Mutating a minibinder against an Lrp/AsnC family regulator

The target is an Lrp/AsnC family transcriptional regulator from Falsirhodobacter, possibly a single domain of it: MICVFVQFRCAPGKTYEVADAIYDREVVSELYSTSGEWDLMAKVYIPEGSDVGHWLSERLFDIPHIQRTLTTMTFKAF

The starting binder has 93 residues: SARNYPARFELTDEDDDDFDPENFASPPSMSLLKDGRIRLRFPKGEVEFSLEEFEKALAEKAKKPGEIKSFKIGGYTWKVKREENELLIKIRR

In silico complex, binder last:
């Protein structure tokens, strides 16, 4: 498995609806509300044999009211 | 103890210590292969590497924040700079 961070920008007033839908998908390890450019941040473990963008799109990115996403690979370091 | 750091990548032909943030603006596409290797796709090429080997090299060689560490994995030279909250990673053939 690999750990990625996924940040979401939601339509105005829709952040709670998006967060509830994300929880219902049961695919994220952790989900946080954030301030600034992004509204939500998720920690997601991706299984072996996966294209990261495709795996997320099939499971998360079809949720209504998501306007933008940013997926960032993470590594253990230091 | 180790923690997970978000990383930005550049595939480059240059052997220098220039970590201008402008060079990291376009993330590659990413796959995790069935054998545990990572594949990064850039406009000008593909890079494959072992996640286990890479994280081990970071633990052994990139011990101080702010330092630039260099090592060789998968036939590439890697230069990694730790910023406060992220890694900037240059990859050269």
């Amino acid at each position: 498995m690999i750990c990625v961070f996924v940040q979401f920008r939601c339509a105005p007033g829709k952040t709670y609806e998006v967060a509830d839908a994300i929880y219902d998908r049961e695919v994220v390890s952790e989900l946080y509300s954030t301030s600034g450019e992004w509204d939500l941040m998720a920690k997601v473990y991706i299984p072996e044999g996966s294209d990261v963008g495709h795996w997320l799109s099939e499971r998360l990115f079809d949720i209504p009211h998501i306007q933008r996403t940013l997926t960032t690979m993470t590594f253990k370091a230091f | 103890s180790a923690r997970n750091y978000p990383a930005r990548f550049e595939l480059t032909d240059e052997d220098d210590d220039d970590f201008d943030p402008e060079n990291f603006a376009s993330p590659p596409s990413m796959s995790l292969l069935k054998d545990g290797r990572i594949r990064l796709r850039f406009p000008k090429g593909e890079v494959e590497f072992s996640l286990e080997e890479f994280e081990k090299a970071l633990a052994e060689k990139a011990k101080k924040p702010g330092e630039i560490k260099s090592f060789k994995i998968g036939g590439y030279t890697w230069k990694v700079k730790r910023e406060e909250n992220e890694l900037l990673i240059k990859i050269r053939r």

The site is mostly beta strand. Binder strand 1 pairs with the backbone of target M73, F75 and A77, while strand 2 pairs with target G49, S50 and V52. Side chains from several binder strands and helix 1 gather around target F75. All structures and binding outcomes here are computed predictions, not measurements.

Each variant is compared with the template, the best design so far, which is initially the starting binder. Mutations always refer to the binder.

Problem. Comment on whether P6T+L51F favours or disfavours binding to the target.

Solution. It is predicted to disfavour binding strongly. In the template, P6 on strand 1 rests against target F5 and T72, and L51 on helix 1 meets target F75. The variant has no reliable pose. Losing the proline ring or crowding F75 could be responsible.

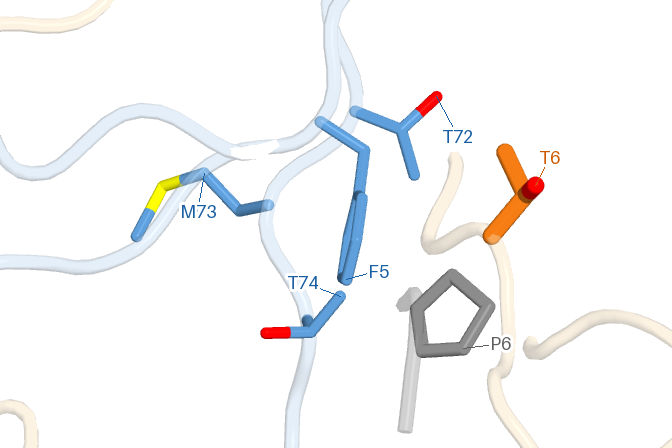
P6T beside target F5, T72, M73 and T74, with the old side chain gray, the new one orange and target residues blue. Here and below, any dashes link polar atoms that lie close in one sampled model; only those that persist from model to model count as bonds in the text.

Problem. Does R3Y+L87W strengthen binding to the target?

Solution. No, predicted binding stays about the same, and the template is kept. Y3 retains strand 1's backbone hydrogen bond with target A77 and adds packing against F78. On strand 7, W87 trades target F78 for F75 and A77, hydrogen bonding to the F75 backbone. Binder R82 gains a bond to the A77 backbone. However, binder F49 and L51 leave F75, and E55 loses its bond to target K76, so gains and losses may cancel.

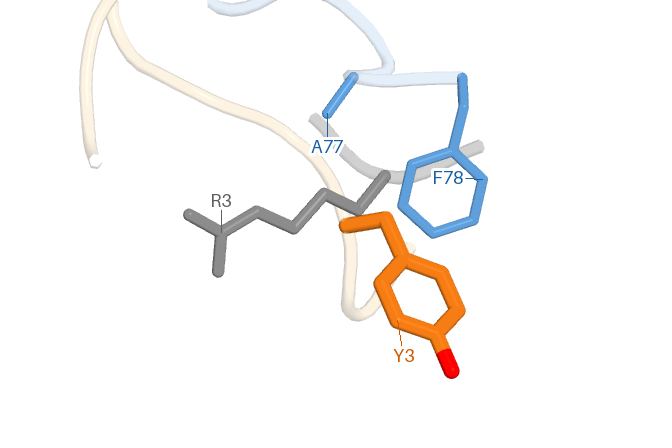
R3Y with target A77 and F78.

Problem. Does A7I+L58H help or hurt?

Solution. It hurts badly in the prediction, leaving the binder's placement uncertain. A7 on strand 1 pairs with target M73 and touches F75, while L58 on helix 1 contacts target A77. Branched isoleucine may not fit the alanine's space, and histidine brings polarity to a nonpolar contact.

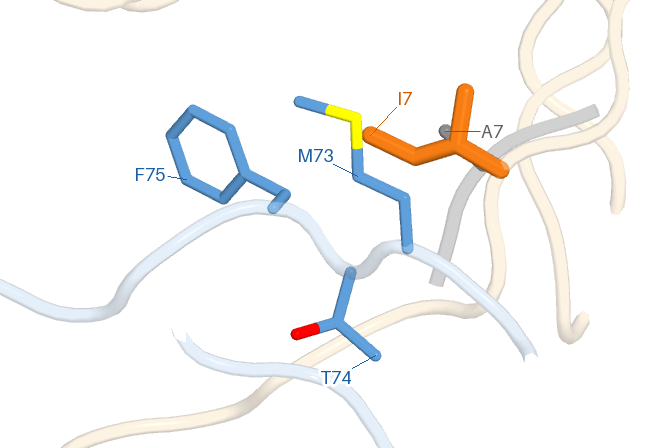
A7I with target M73, T74 and F75.

Problem. Comment on whether F49L+I89V favours or disfavours binding.

Solution. It greatly disfavours modelled binding, and no dependable complex emerges. F49 on strand 4 and I89 on strand 7 both press against target F75. Their replacements are hydrophobic but smaller, which may leave the pocket around that ring underfilled.

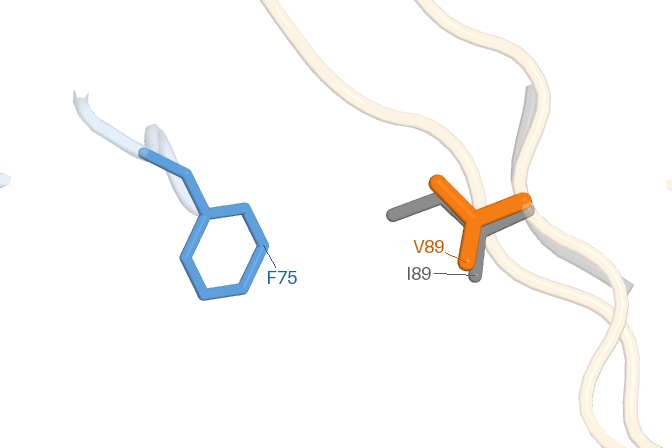
I89V near target F75, overlaid on the template's pose.

Problem. Does N4I+E55W strengthen binding?

Solution. No, predicted binding gets much weaker, with no clear pose. N4 on strand 1 hydrogen bonds to target T74. E55 on helix 1 lies against target F75 and K76 and bonds to the K76 backbone. Neither new side chain can accept a hydrogen bond, a plausible cause of the loss.

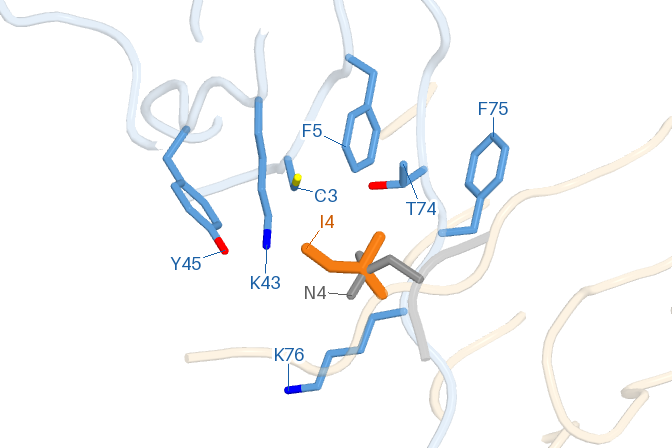
N4I with target residues including C3, F5 and T74.

Problem. Does P6N+A7W+L87I help or hurt?

Solution. It is expected to hurt severely. In the template, P6 touches target F5 and T72, A7 meets target M73 and F75, and L87 reaches target F78. The variant cannot be placed reliably. Bulky tryptophan might pry the paired strands apart, though its effect is not isolated.

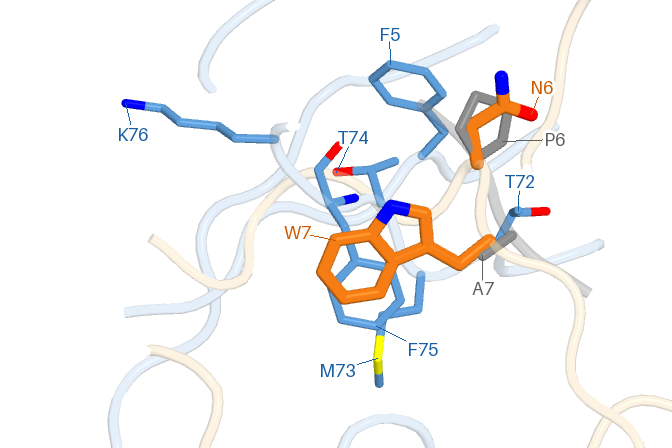
P6N+A7W near target F5 and T72 to K76, overlaid on the template's pose.

Problem. Comment on whether A7W+L32T favours or disfavours binding.

Solution. It strongly disfavours computed binding, and the pose is unresolved. L32 on strand 2 nestles against target M1, I2 and E48 and pairs with the backbone of G49 and S50. Threonine offers less nonpolar surface there, while W7 may again crowd the pairing with target M73.

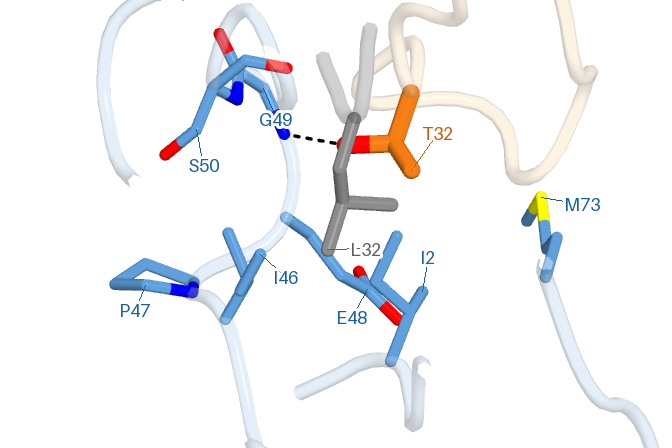
L32T with target residues including I2, E48, G49 and S50.

Problem. Does E22D+S31P strengthen binding?

Solution. No, binding is predicted to weaken, and the new contacts are uncertain. Loop residue E22 has no lasting target contact, but S31 on strand 2 hydrogen bonds to target D51. Proline lacks both the hydroxyl and the backbone NH, so it may remove that bond and distort the strand.

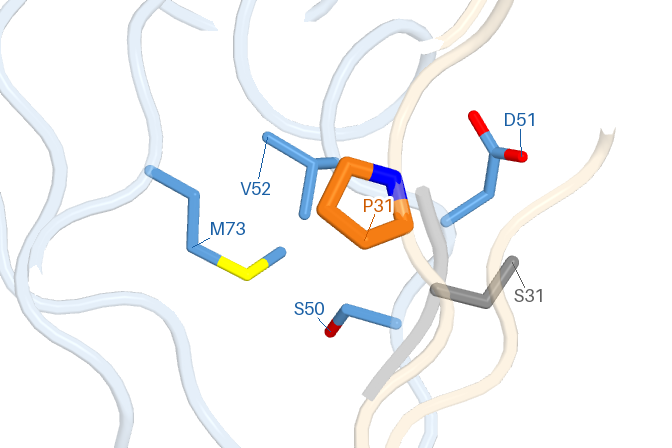
S31P near target S50, D51 and V52, overlaid on the template's pose.

Problem. Does L32Y+L87R help or hurt?

Solution. It hurts predicted binding and yields no trustworthy pose. Tyrosine may be too large for the space L32 fills beside target M1 and I2. Arginine puts a charge where L87 makes a nonpolar contact with target F78.

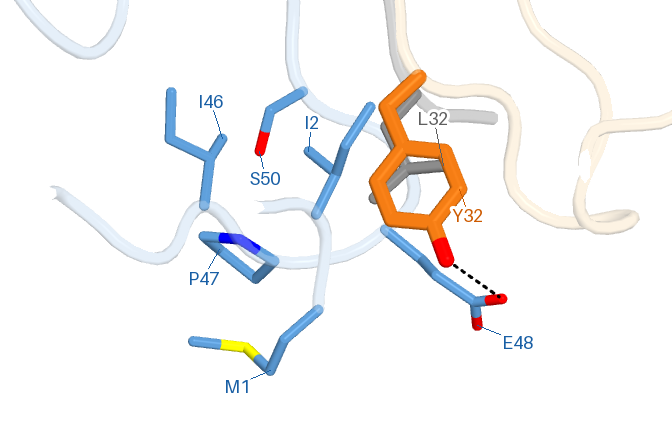
L32Y with target residues including M1, I2 and E48.

Problem. Comment on whether L51I+K64R favours or disfavours binding.

Solution. It does neither in the model, so the template stands. Position 51 switches from target F75 to I2, and binder Y5 loses target F78. Loop position 64 has no steady contact in either form. One hydrophobic contact seems to substitute for another.

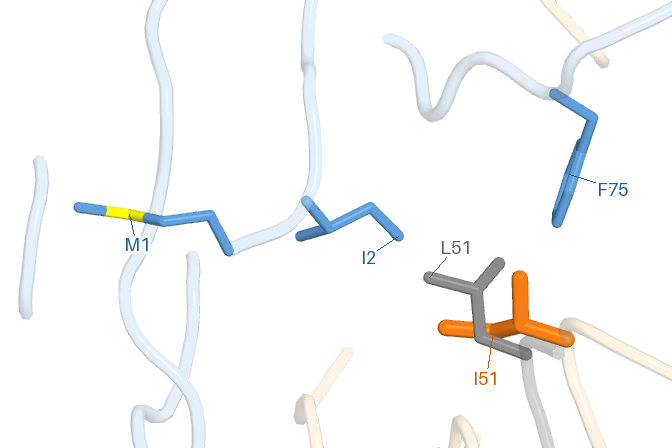
L51I with target M1, I2 and F75.

Problem. Does I38D+E55F strengthen binding?

Solution. No, modelled binding gets far weaker, without a credible pose. I38 on strand 3 lies against target I2 and M73, where burying a charged aspartate is probably costly. Phenylalanine also cannot reproduce E55's hydrogen bond to the target K76 backbone.

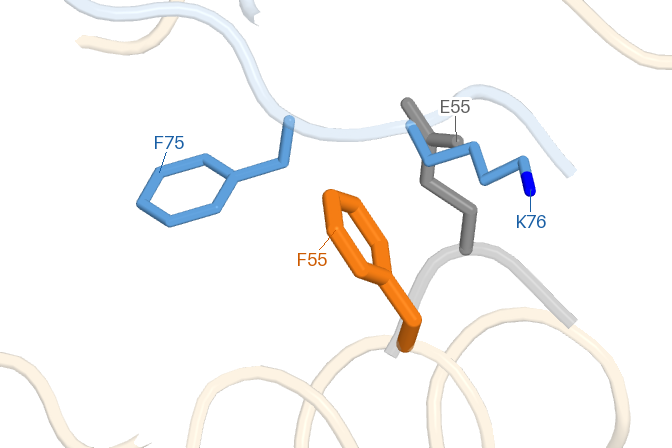
E55F with target F75 and K76.

Problem. Does R3K+M30A help or hurt?

Solution. It helps predicted binding greatly, and this variant becomes the template. K3 keeps the backbone bond with target A77. On strand 2, A30 keeps the backbone bond with target V52 and still touches M73, but gives up methionine's packing against V52 and T71. No added contact explains the gain. A smaller side chain may let the strands settle together more easily, although R3K could also contribute.

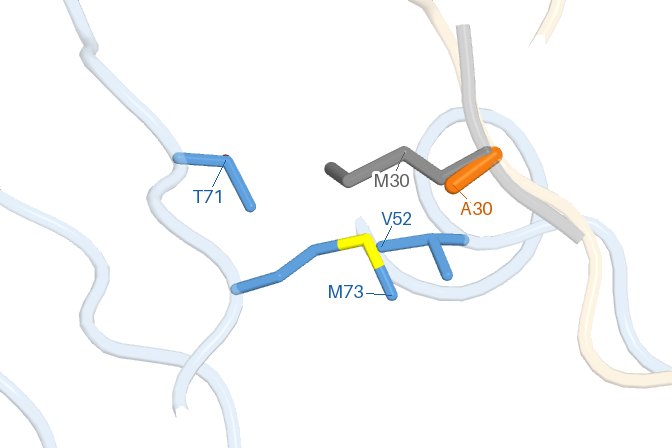
M30A with target V52, T71 and M73.

Problem. Comment on whether F9L+F49L+E55K favours or disfavours binding.

Solution. It is computed to disfavour binding heavily, with no settled pose. F9 on strand 1 and F49 both contact target F75, and leucines would strip aromatic surface from its pocket. E55K also replaces a hydrogen bond acceptor with a positive charge beside target K76.

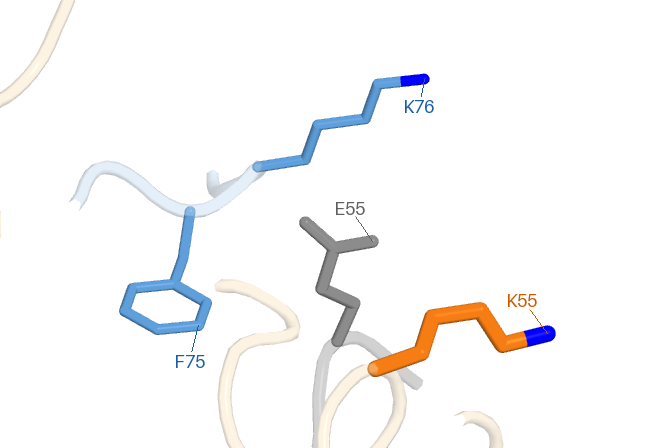
E55K near target F75 and K76, overlaid on the template's pose.

Problem. Does F9L+L87A strengthen binding?

Solution. No, expected binding falls sharply, and the complex is poorly defined. F9 leans on target F75, whereas L87 only grazes F75 and A77 in this template. Shrinking both may loosen the pocket or the binder's own core.

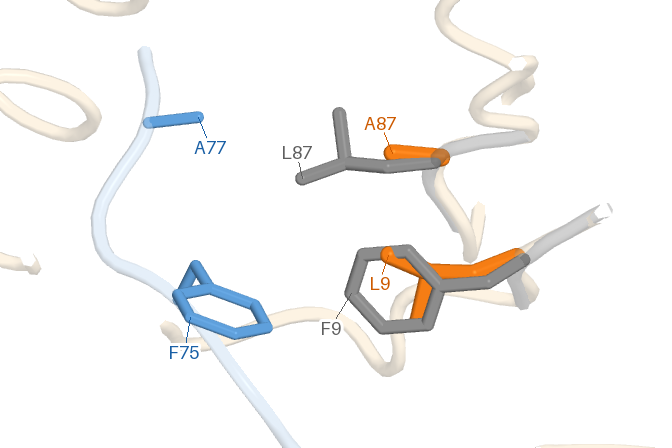
F9L+L87A near target F75 and A77, overlaid on the template's pose.

Problem. Does P6R+L51F+L58Y help or hurt?

Solution. It hurts a great deal in the model, which finds no convincing pose. P6 contacts target F5, L51 contacts target F75, and L58 skims target F75 to A77. Every replacement is larger, so crowding is a reasonable guess.

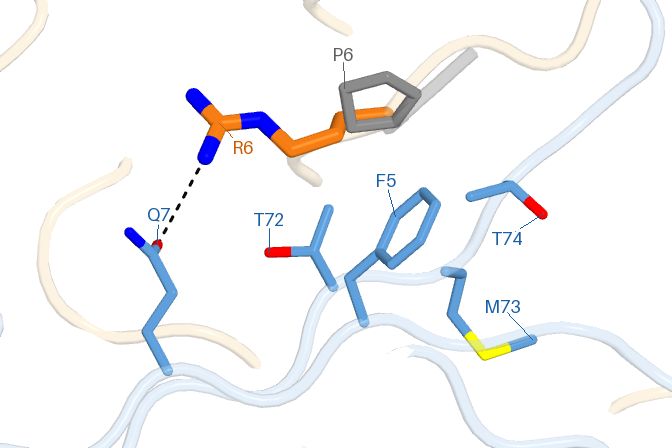
P6R with target residues including F5, Q7 and T72.

Problem. Comment on whether T12V+A30M favours or disfavours binding.

Solution. It strongly disfavours predicted binding. M30 keeps the backbone bond and the contact with target M73 and regains packing against V52, while binder K34 loses target G49. Position 12 on strand 1 has no stable target contact before or after. Together with R3K+M30A, this suggests that position 30 prefers a small residue, though neither variant changes it alone.

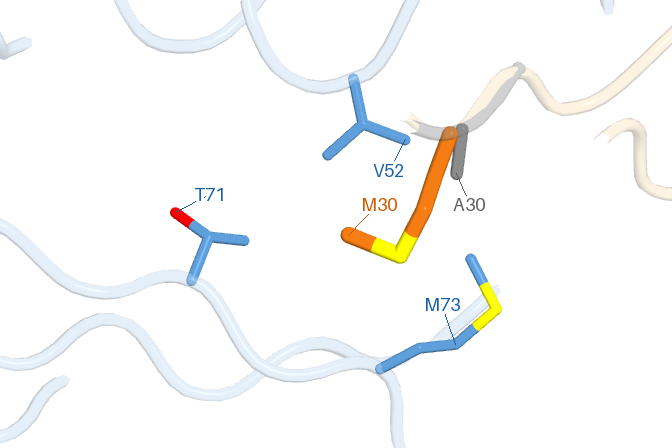
A30M with target V52, T71 and M73.

Problem. Does I38L+K69E strengthen binding?

Solution. Yes, it strengthens modelled binding, and both mutations join the template. L38 touches target I2, M73 and F75, as isoleucine does, while binder L51 gains target I2 and binder I89 gains target F75. Leucine's shape may let this hydrophobic cluster fit more snugly. Position 69 on strand 5 makes no persistent target contact either way, but could act indirectly.

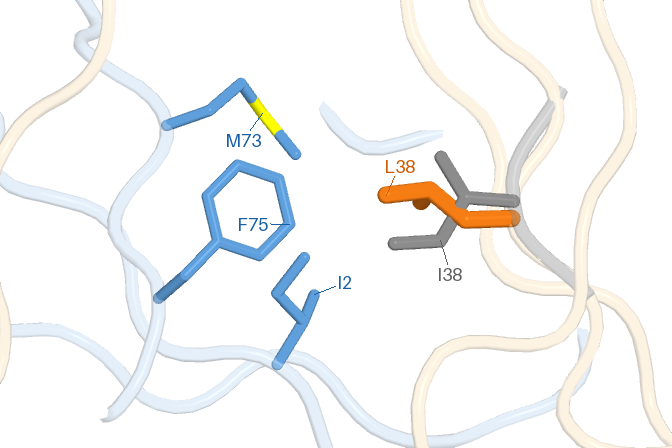
I38L with target I2, M73 and F75.

Problem. Does A62L+I73L+E83S help or hurt?

Solution. It is predicted to help, and the variant becomes the template. Loop residue A62 brushes target F78, and the longer leucine lightly touches A77 as well. Binder positions 73, on strand 5, and 83, in a loop, have no steady target contact before or after. Such faint changes do not clearly explain the gain.

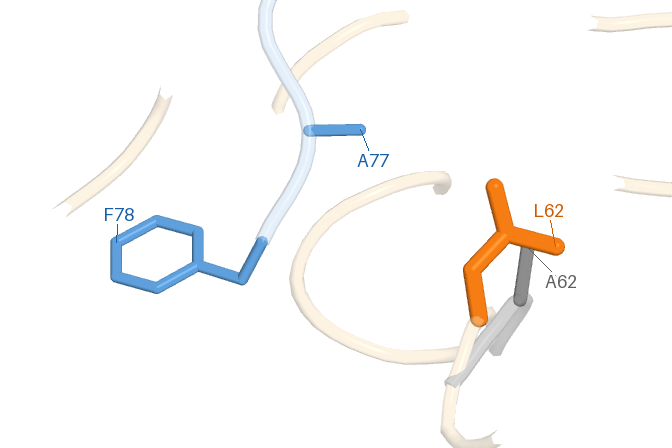
A62L with target A77 and F78.

Problem. Comment on whether A2L+S31K+L38K favours or disfavours binding.

Solution. It greatly disfavours computed binding, leaving no reliable pose. In the template, loop residue A2 touches target F78, S31 bonds to target D51, and L38 sits among target I2, M73 and F75. Burying lysine in that cluster is probably unfavourable, and any attraction between K31 and D51 fails to rescue the variant.

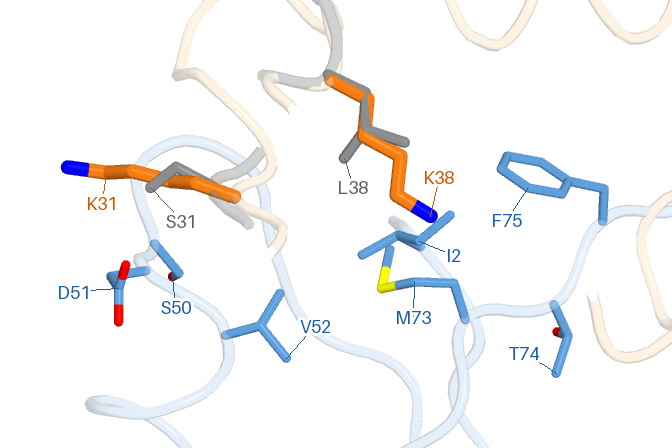
S31K+L38K near target I2, D51, M73 and F75, overlaid on the template's pose.

The best design carries R3K+M30A+I38L+A62L+K69E+I73L+E83S. Its interface is modelled with confidence, and it is predicted to bind far better than the start.

Its sequence is: SAKNYPARFELTDEDDDDFDPENFASPPSASLLKDGRLRLRFPKGEVEFSLEEFEKALAEKLKKPGEIESFKLGGYTWKVKRSENELLIKIRR

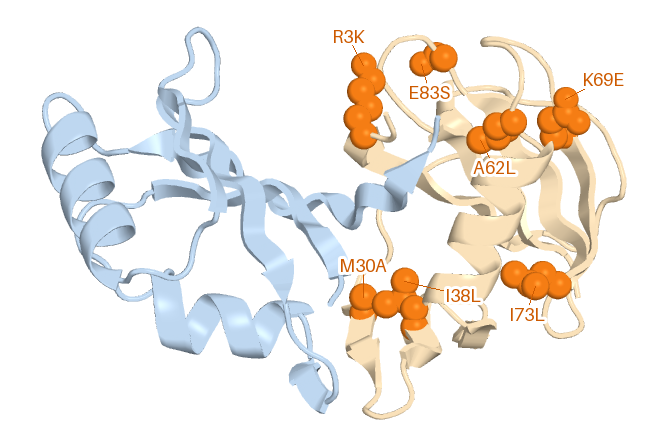
The whole final complex, with the target pale blue, the binder pale orange and side chains that differ from the start as orange spheres.

For this target, the predictions favour backbone pairing on two fronts: binder positions 3, 5 and 7 with target A77, F75 and M73, and binder positions 30 and 32 with target V52, G49 and S50. Along these strands they favour small residues at 7 and 30, proline at 6 against target F5, and leucine at 32 against target M1 and I2.

They also favour a hydrophobic enclosure for target F75, built from the binder's aromatic F9, F49 and F54 and aliphatic L38, L51, L87 and I89. The binder's polar N4, S31 and E55 supply hydrogen bonds to target T74, D51 and the K76 backbone, respectively.

The predictions argue against bulk at 7 or 30, charge at 38, smaller side chains around target F75, and loss of those polar partners. Because every variant combines mutations, each preference at a single position remains an inference.